# Editing a minibinder against a hemerythrin-like protein

The target is a hemerythrin-like domain-containing protein from unclassified Betaproteobacteria.

Target sequence: MPKTKPTTPSAIELLKQDHDYLKQAYRRFEKMDRQDRPALRALVGDVCRVLETHVKLEEELFYPAVRKVLGDEDLMHEAEIAHDFAKILVGRLKRMKVTDSAYVATFTVLCEYVMQHIKDEESEIFDKAKRRKLDLQALGRKLIARKIDLEEAK

Starting binder: SALEKKFKEDFKELYAIKDAIRRIRKRRKALKAKEAAEAEEEEDDDSDGDGESSIRAELRALKKEFDELMAKQMELLMELIPVAAEIDAQ

Structure prediction before any mutation:
Amino acid sequence: MPKTKPTTPSAIELLKQDHDYLKQAYRRFEKMDRQDRPALRALVGDVCRVLETHVKLEEELFYPAVRKVLGDEDLMHEAEIAHDFAKILVGRLKRMKVTDSAYVATFTVLCEYVMQHIKDEESEIFDKAKRRKLDLQALGRKLIARKIDLEEAK
Amino acid sequence: SALEKKFKEDFKELYAIKDAIRRIRKRRKALKAKEAAEAEEEEDDDSDGDGESSIRAELRALKKEFDELMAKQMELLMELIPVAAEIDAQ
């Protein structure tokens, strides 16, 4: 049987893959043994890395494109402020030891806020962007290329 | 625990602020649409229209309130971190 080439995900499909990872990671955190500190640090580290790349992709490529077609500066400003909070908490977590008394609580605040941001973004930005004349396939290719550059610079 | 209940209550306040921000954003969008519709109904007329000035004044007042609530949201979020640290220190 000949192999079919995989289709390139749209910008929204790509960003939703990150959202699905983050939701699953929070569910794992809720069920994990928090005294297993290597596992906890690995999970928090993975979430922070995914969030940092995700936010950069949205702010550099996705939000500018969506801003042009939605014409709703208040909505985009609201989304950018949500990113600012996430960046602050990610920065704090990266400077903390897994044994710091605030580590679990700081991560919990980050995850709770990110879950609400994801819900708002999908319902207010993603659904509206799908109904506009925006080439989400071309934007998806740009997101993939930029994601590779960000991961190789590490 | 009592501290965990306080943490949840503080998040309820946060969500109330987010709801208020959303309501203001939607009202500003509606006012901008009303302004655009009224501009399309007017022909080239150099009169000093009071209605357009009134809508712009309300838009500016709502923008100020929107920005103030965004700042209050950030302040509340930042205050939750030391509270959570005290919970974990126990």

All structures and binding outcomes here are computed rather than measured, and may be mistaken.

## Round 1

How do the binder edits Arg25→Pro and Ala85→Val alter recognition of the target?

Result: Predicted recognition worsens sharply, so the starting binder remains the working design. Arg25, in the binder's first helix, forms salt bridges with target Glu78 and Glu124. Proline loses both and may distort the helix. Val85 touches target Ala102 just as alanine does, making proline the likelier cause.

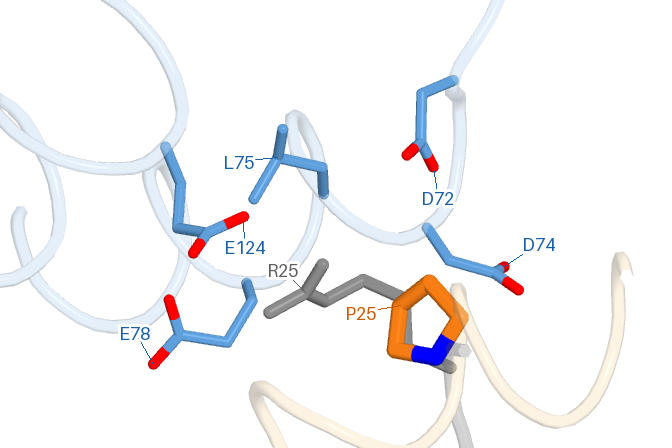
Arg25→Pro near target Asp74, Glu78 and Glu124, with the old side chain gray, the new one orange and target residues blue. In every panel, a dashed line is a polar contact in that particular model; the description keeps to bonds found in a majority of the models.

## Round 2

Should Ile21→Glu with Phe66→Val be considered a gain-of-binding variant?

Result: Yes, it gains predicted binding, and both edits carry forward. The edited sites do not explain why: Glu21 puts a like charge near target Glu78, and Val66 loses phenylalanine's contact with target Asp74. The benefit may come from new salt bridges joining binder Lys29 and Lys32 to target Asp72 and Asp74, respectively.

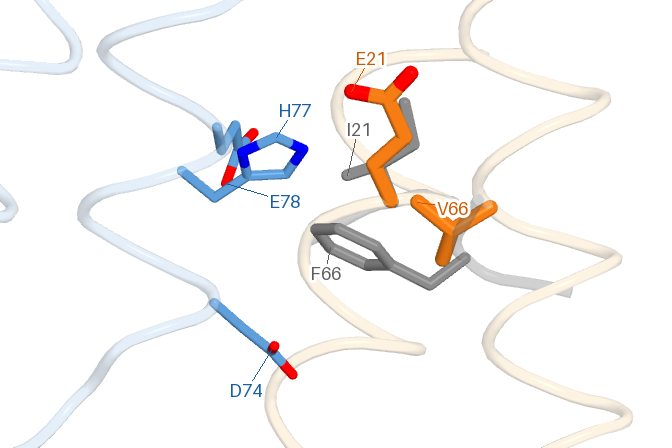
Phe66→Val and Ile21→Glu beside target Asp74, His77 and Glu78.

## Round 3

If built, would a variant with Arg28→Lys and Met74→Glu beat the working design?

Result: Probably not; it is predicted to fall far short. Though still positive, Lys28 loses the salt bridge to target Asp74, and the bridges from binder Lys29 and Lys32 vanish too. Glu74 sets a charge against target Phe85, which probably prefers oily methionine.

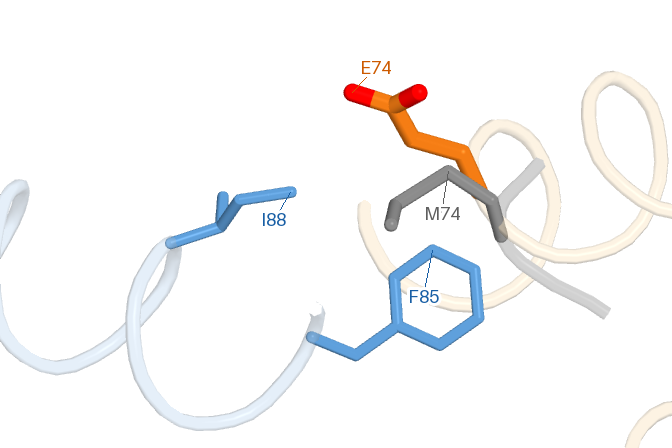
Met74→Glu beside target Phe85 and Ile88.

## Round 4

What do Arg25→Gln and Lys32→Gln do to recognition?

Result: Modelled recognition worsens. Neutral glutamines cannot keep the salt bridges from Arg25 to target Glu78 and Glu124, or from Lys32 to target Asp74. Binder Arg28 also releases that aspartate. This acidic surface seems to need positive charge, beyond mere polarity.

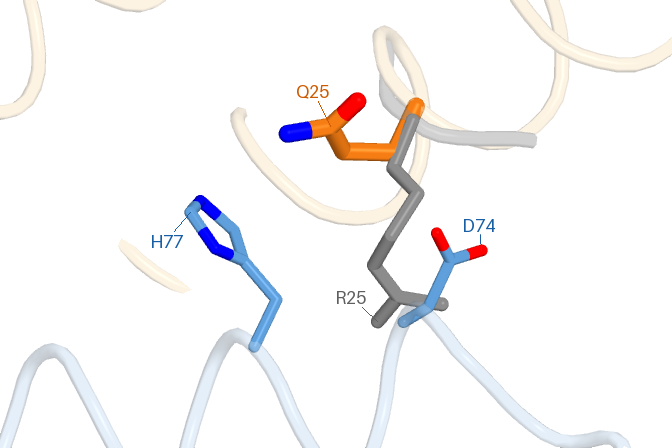
Arg25→Gln near target Asp74 and His77, with the old binder overlaid on the new pose.

## Round 5

Do Phe11→Ser and Leu14→Met amount to a gain in binding?

Result: No, the pair loses predicted binding. In the binder's first helix, small, polar Ser11 gives up phenylalanine's contact with target Glu112, while Met14 keeps leucine's contact with target Tyr113. Binder Leu80 also leaves target Val109, so reduced packing may contribute.

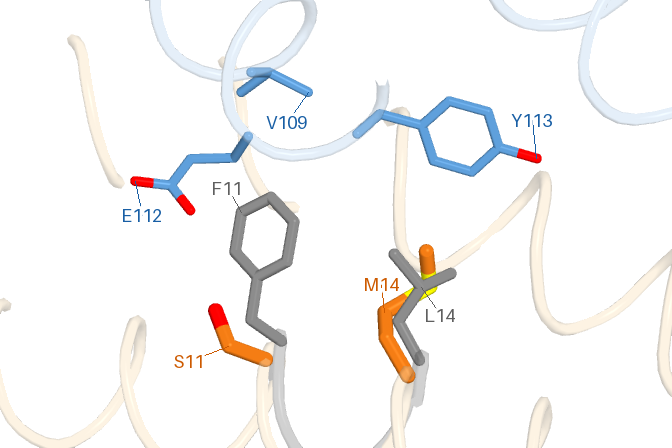
Phe11→Ser and Leu14→Met beside target Val109, Glu112 and Tyr113.

## Round 6

Would a binder carrying Phe11→Leu and Arg22→Lys outperform the working design?

Result: Most likely, yes; it is predicted to bind better, and both edits are kept. Leu11 still reaches target Glu112, suggesting that no ring is needed. Lys22 drops arginine's salt bridge to target Asp120, but keeps the one to Glu124 and lies against that residue. Binder Met70 gains contact with target His77, which may help.

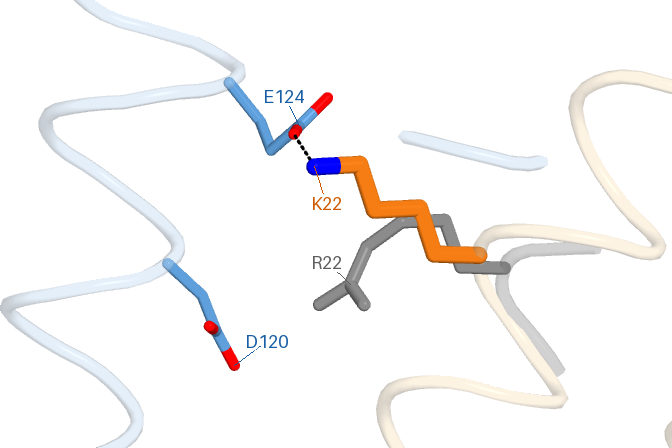
Arg22→Lys beside target Asp120 and Glu124.

## Round 7

How does recognition respond to Gln73→Glu and Ala84→Lys?

Result: Predicted recognition improves, and both second-helix edits join the working design. Glu73 retains contact with target Phe85 and the hydrogen bond to Tyr113, which a charged acceptor may strengthen. Longer Lys84 adds target Thr108 to the existing Ala105 contact, despite approaching the target's positive Arg34. Either edit could be responsible.

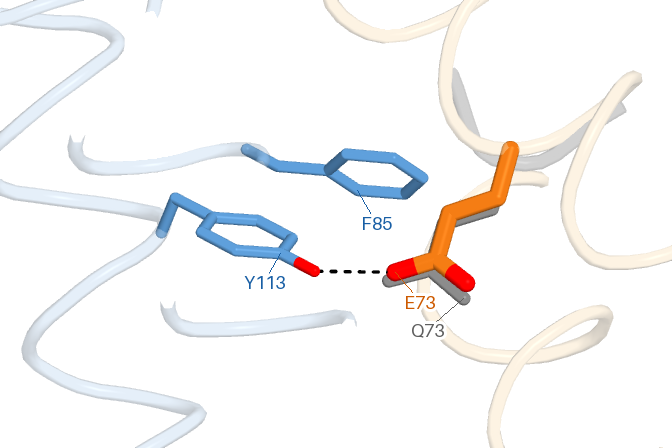
Gln73→Glu beside target Phe85 and Tyr113.

## Round 8

Is Arg28→Asn with Ile81→Arg a gain-of-binding variant?

Result: No, predicted binding falls steeply. The variant cannot be placed reliably on the target, so only the old contacts offer clues. Asparagine cannot replace Arg28's salt bridge to target Asp74, and a long, charged arginine probably fits poorly where Ile81 meets target Thr106 and Val109.

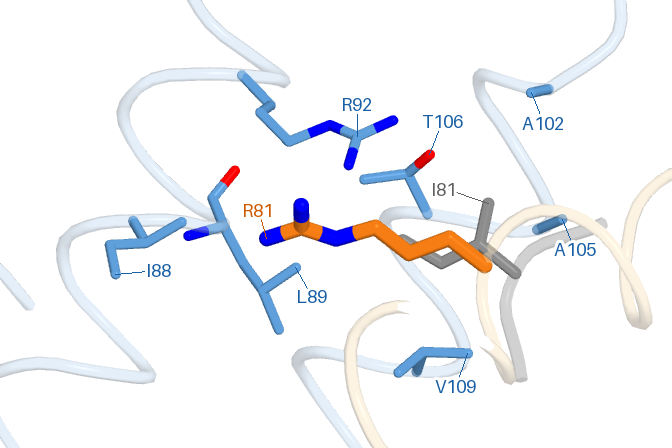
Ile81→Arg overlaid on the earlier pose, near target Leu89, Arg92, Thr106 and Val109.

## Round 9

Would Met74→Leu with Leu80→Met bind better than the working design?

Result: Probably not; they are predicted to be about even, and neither edit is kept. Like methionine, Leu74 offers a hydrophobic surface to target Phe85 and Ile88. Met80 only grazes target Val109, where leucine makes fuller contact.

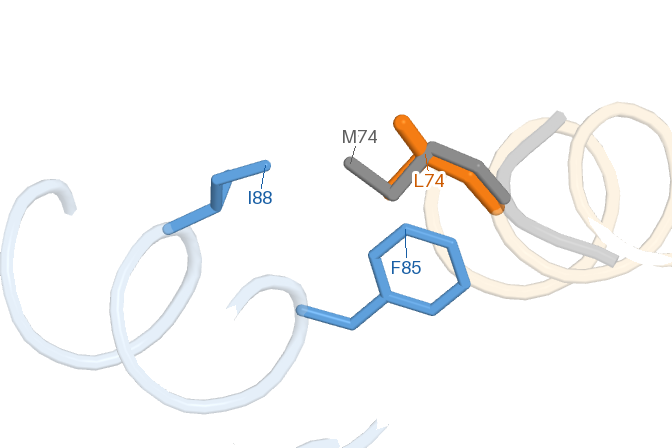
Met74→Leu beside target Phe85 and Ile88.

## Round 10

How do Lys29→Phe and Met74→Leu affect recognition?

Result: Computed recognition is essentially unchanged, and the working design stands. Phe29 rests against target Asp72, which Lys29 by now only brushes, so no salt bridge is sacrificed. Leu74 again covers target Phe85 and Ile88, suggesting that either hydrophobic side chain serves.

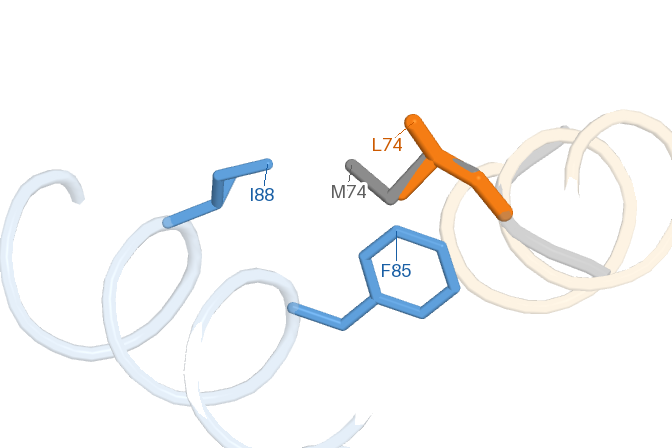
Met74→Leu with target Phe85 and Ile88.

## Round 11

Should Met70→Trp with Leu80→Met count as a gain in binding?

Result: No, the predicted effect is roughly neutral, and neither edit is adopted. Trp70 keeps methionine's contacts with target His77 and Ile81 but loses Glu78, while Met80 again skims target Val109. Extra bulk brings no evident advantage.

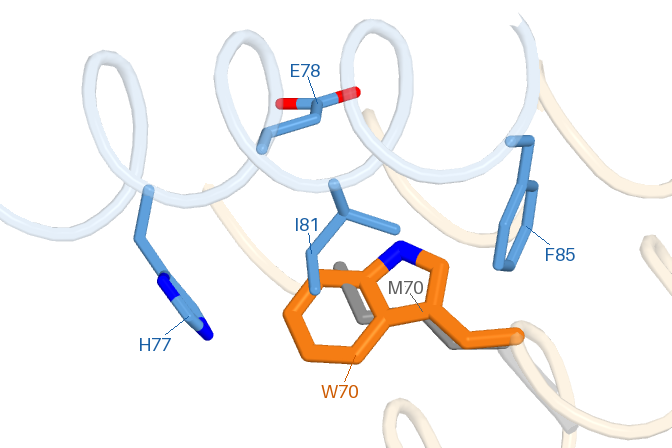
Met70→Trp beside target His77, Glu78, Ile81 and Phe85.

## Round 12

If Lys32→Glu and Glu73→Arg were built in, would they improve on the working design?

Result: Probably not; binding is expected to be far weaker. Reversing the charge at binder position 32 removes its salt bridge to target Asp74. Arg73 still hydrogen-bonds to target Tyr113 and adds a bridge to Glu78, but binder Arg25 and Met70 each lose some packing. A new salt bridge need not mean a better interface.

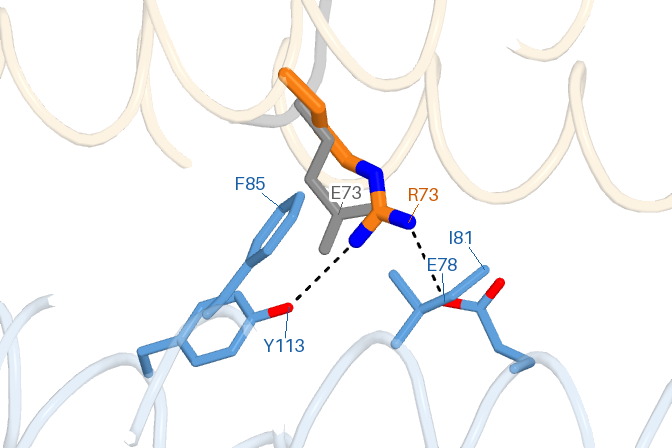
Glu73→Arg beside target Glu78, Ile81, Phe85 and Tyr113.

## Round 13

What happens to recognition with Lys18→Arg and Arg28→Ala?

Result: It is predicted to worsen. Lys18 lies along target Gln116 and pairs with Asp120, whereas arginine, despite its matching charge, makes only glancing contacts elsewhere. Ala28 forfeits the salt bridge to target Asp74. Both losses may matter.

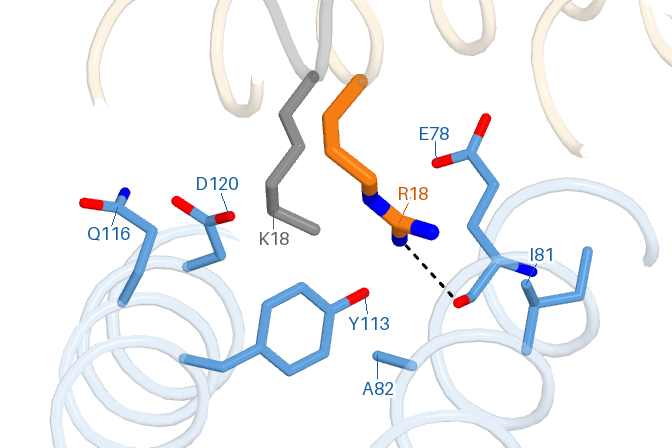
Lys18→Arg near target Glu78, Tyr113, Gln116 and Asp120.

## Round 14

Does Lys29→Phe with Glu41→Ala gain binding?

Result: No, modelled binding stays about level, and the edits are set aside. Phe29 again meets target Asp72 more fully than lysine does, without apparent benefit. Binder position 41 lies in a loop and makes no lasting target contact with either side chain.

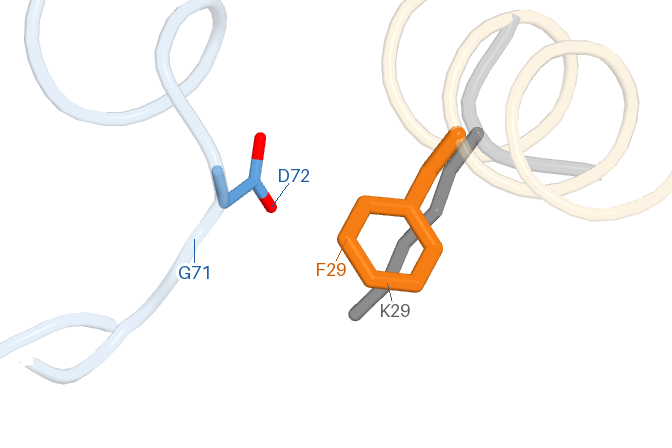
Lys29→Phe beside target Gly71 and Asp72.

## Round 15

Would a variant with Arg25→Glu and Glu73→Ser overtake the working design?

Result: Probably not; it is predicted to trail by a wide margin. Glu25 trades salt bridges with target Glu78 and Glu124 for likely repulsion from Asp74. Short Ser73 still touches target Phe85 but loses the hydrogen bond to Tyr113.

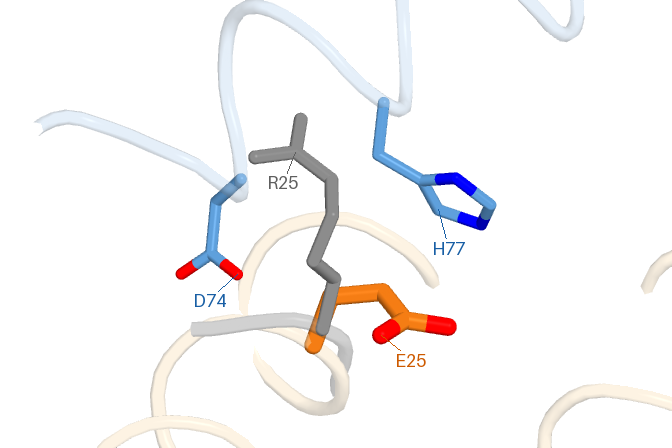
Arg25→Glu near target Asp74 and His77, with the old binder overlaid on the new pose.

## Round 16

How do Arg28→Pro and Leu77→Arg change recognition?

Result: Predicted recognition worsens greatly. No dependable arrangement of the complex emerges, so the new contacts are unknown. Leu77 sits among target Phe85, Leu89, Val109 and Tyr113, where burying a charge is probably costly. Proline removes the charge that pairs with target Asp74 and may kink the binder's first helix.

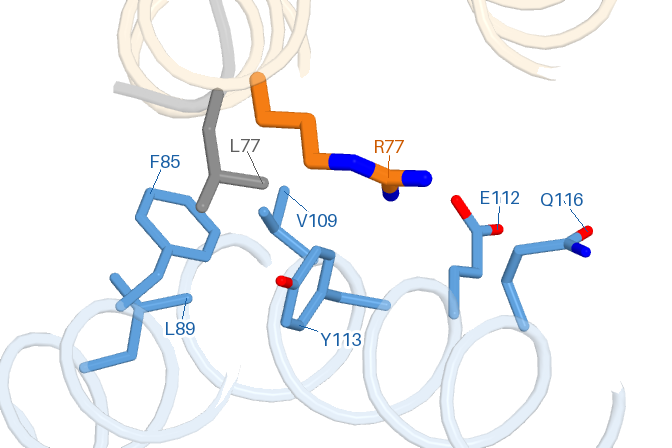
Leu77→Arg overlaid on the earlier pose, near target Phe85, Leu89, Val109 and Tyr113.

## Round 17

Does Gly51→Glu with Leu76→Thr qualify as a gain-of-binding variant?

Result: No, predicted binding is about the same, and the working design stays. Neither binder position 51, in a loop, nor 76, in the second helix, steadily engages the target before or after, which probably explains the tolerance.

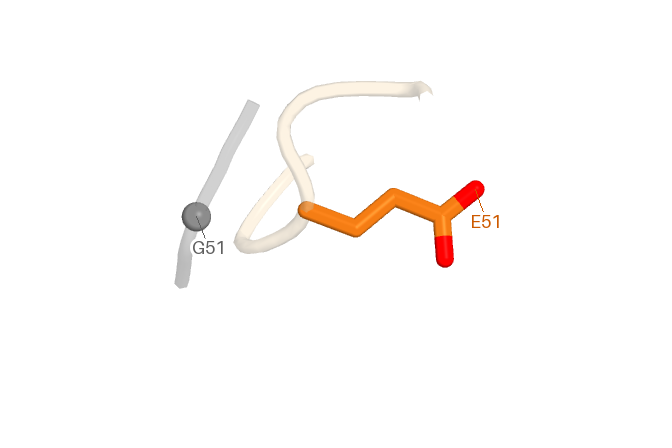
Gly51→Glu with the old binder overlaid on the new pose and no target residue near enough to draw.

## What does this target want from a binder?

The best design overall comes from round 7 and carries Phe11→Leu, Ile21→Glu, Arg22→Lys, Phe66→Val, Gln73→Glu and Ala84→Lys. It is predicted to bind far better than the start, through a confidently modelled interface.

Final binder: SALEKKFKEDLKELYAIKDAEKRIRKRRKALKAKEAAEAEEEEDDDSDGDGESSIRAELRALKKEVDELMAKEMELLMELIPVKAEIDAQ

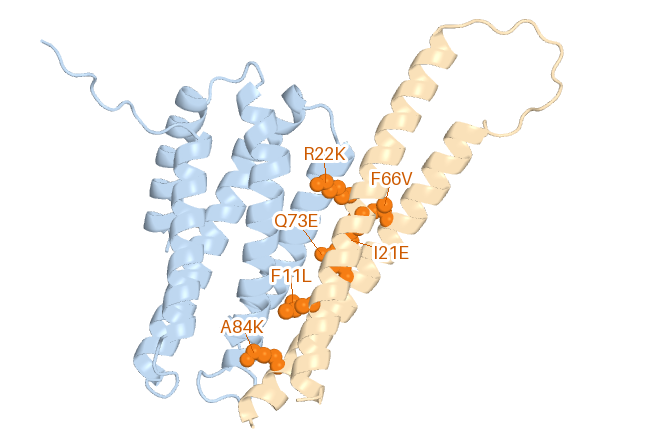
The final complex, with the target pale blue, the binder pale orange and side chains that differ from the start as orange spheres.

On the binder's first helix, the predictions favor positive side chains facing the target's acids: Lys18 for Asp120, Arg25 for Glu78 and Glu124, and Arg28 and Lys32 for Asp74. Binder Leu14 and Tyr15 add packing against target Tyr113 and Gln116.

On the second helix, they favor hydrophobic side chains at positions 70, 74, 77, 78, 80 and 81, covering the target surface around Ile81, Phe85, Ile88, Leu89 and Val109. Binder Glu73 supplies a hydrogen-bond acceptor for target Tyr113, and binder Lys84 reaches target Ala105 and Thr108.

The predictions disfavor neutralising or reversing the binder's charges at 25, 28 and 32, adding charge at 74, 77 or 81, and placing proline in the first helix. Even swaps between lysine and arginine can lose a salt bridge. Because the edits all come in pairs, each single-position preference remains an inference.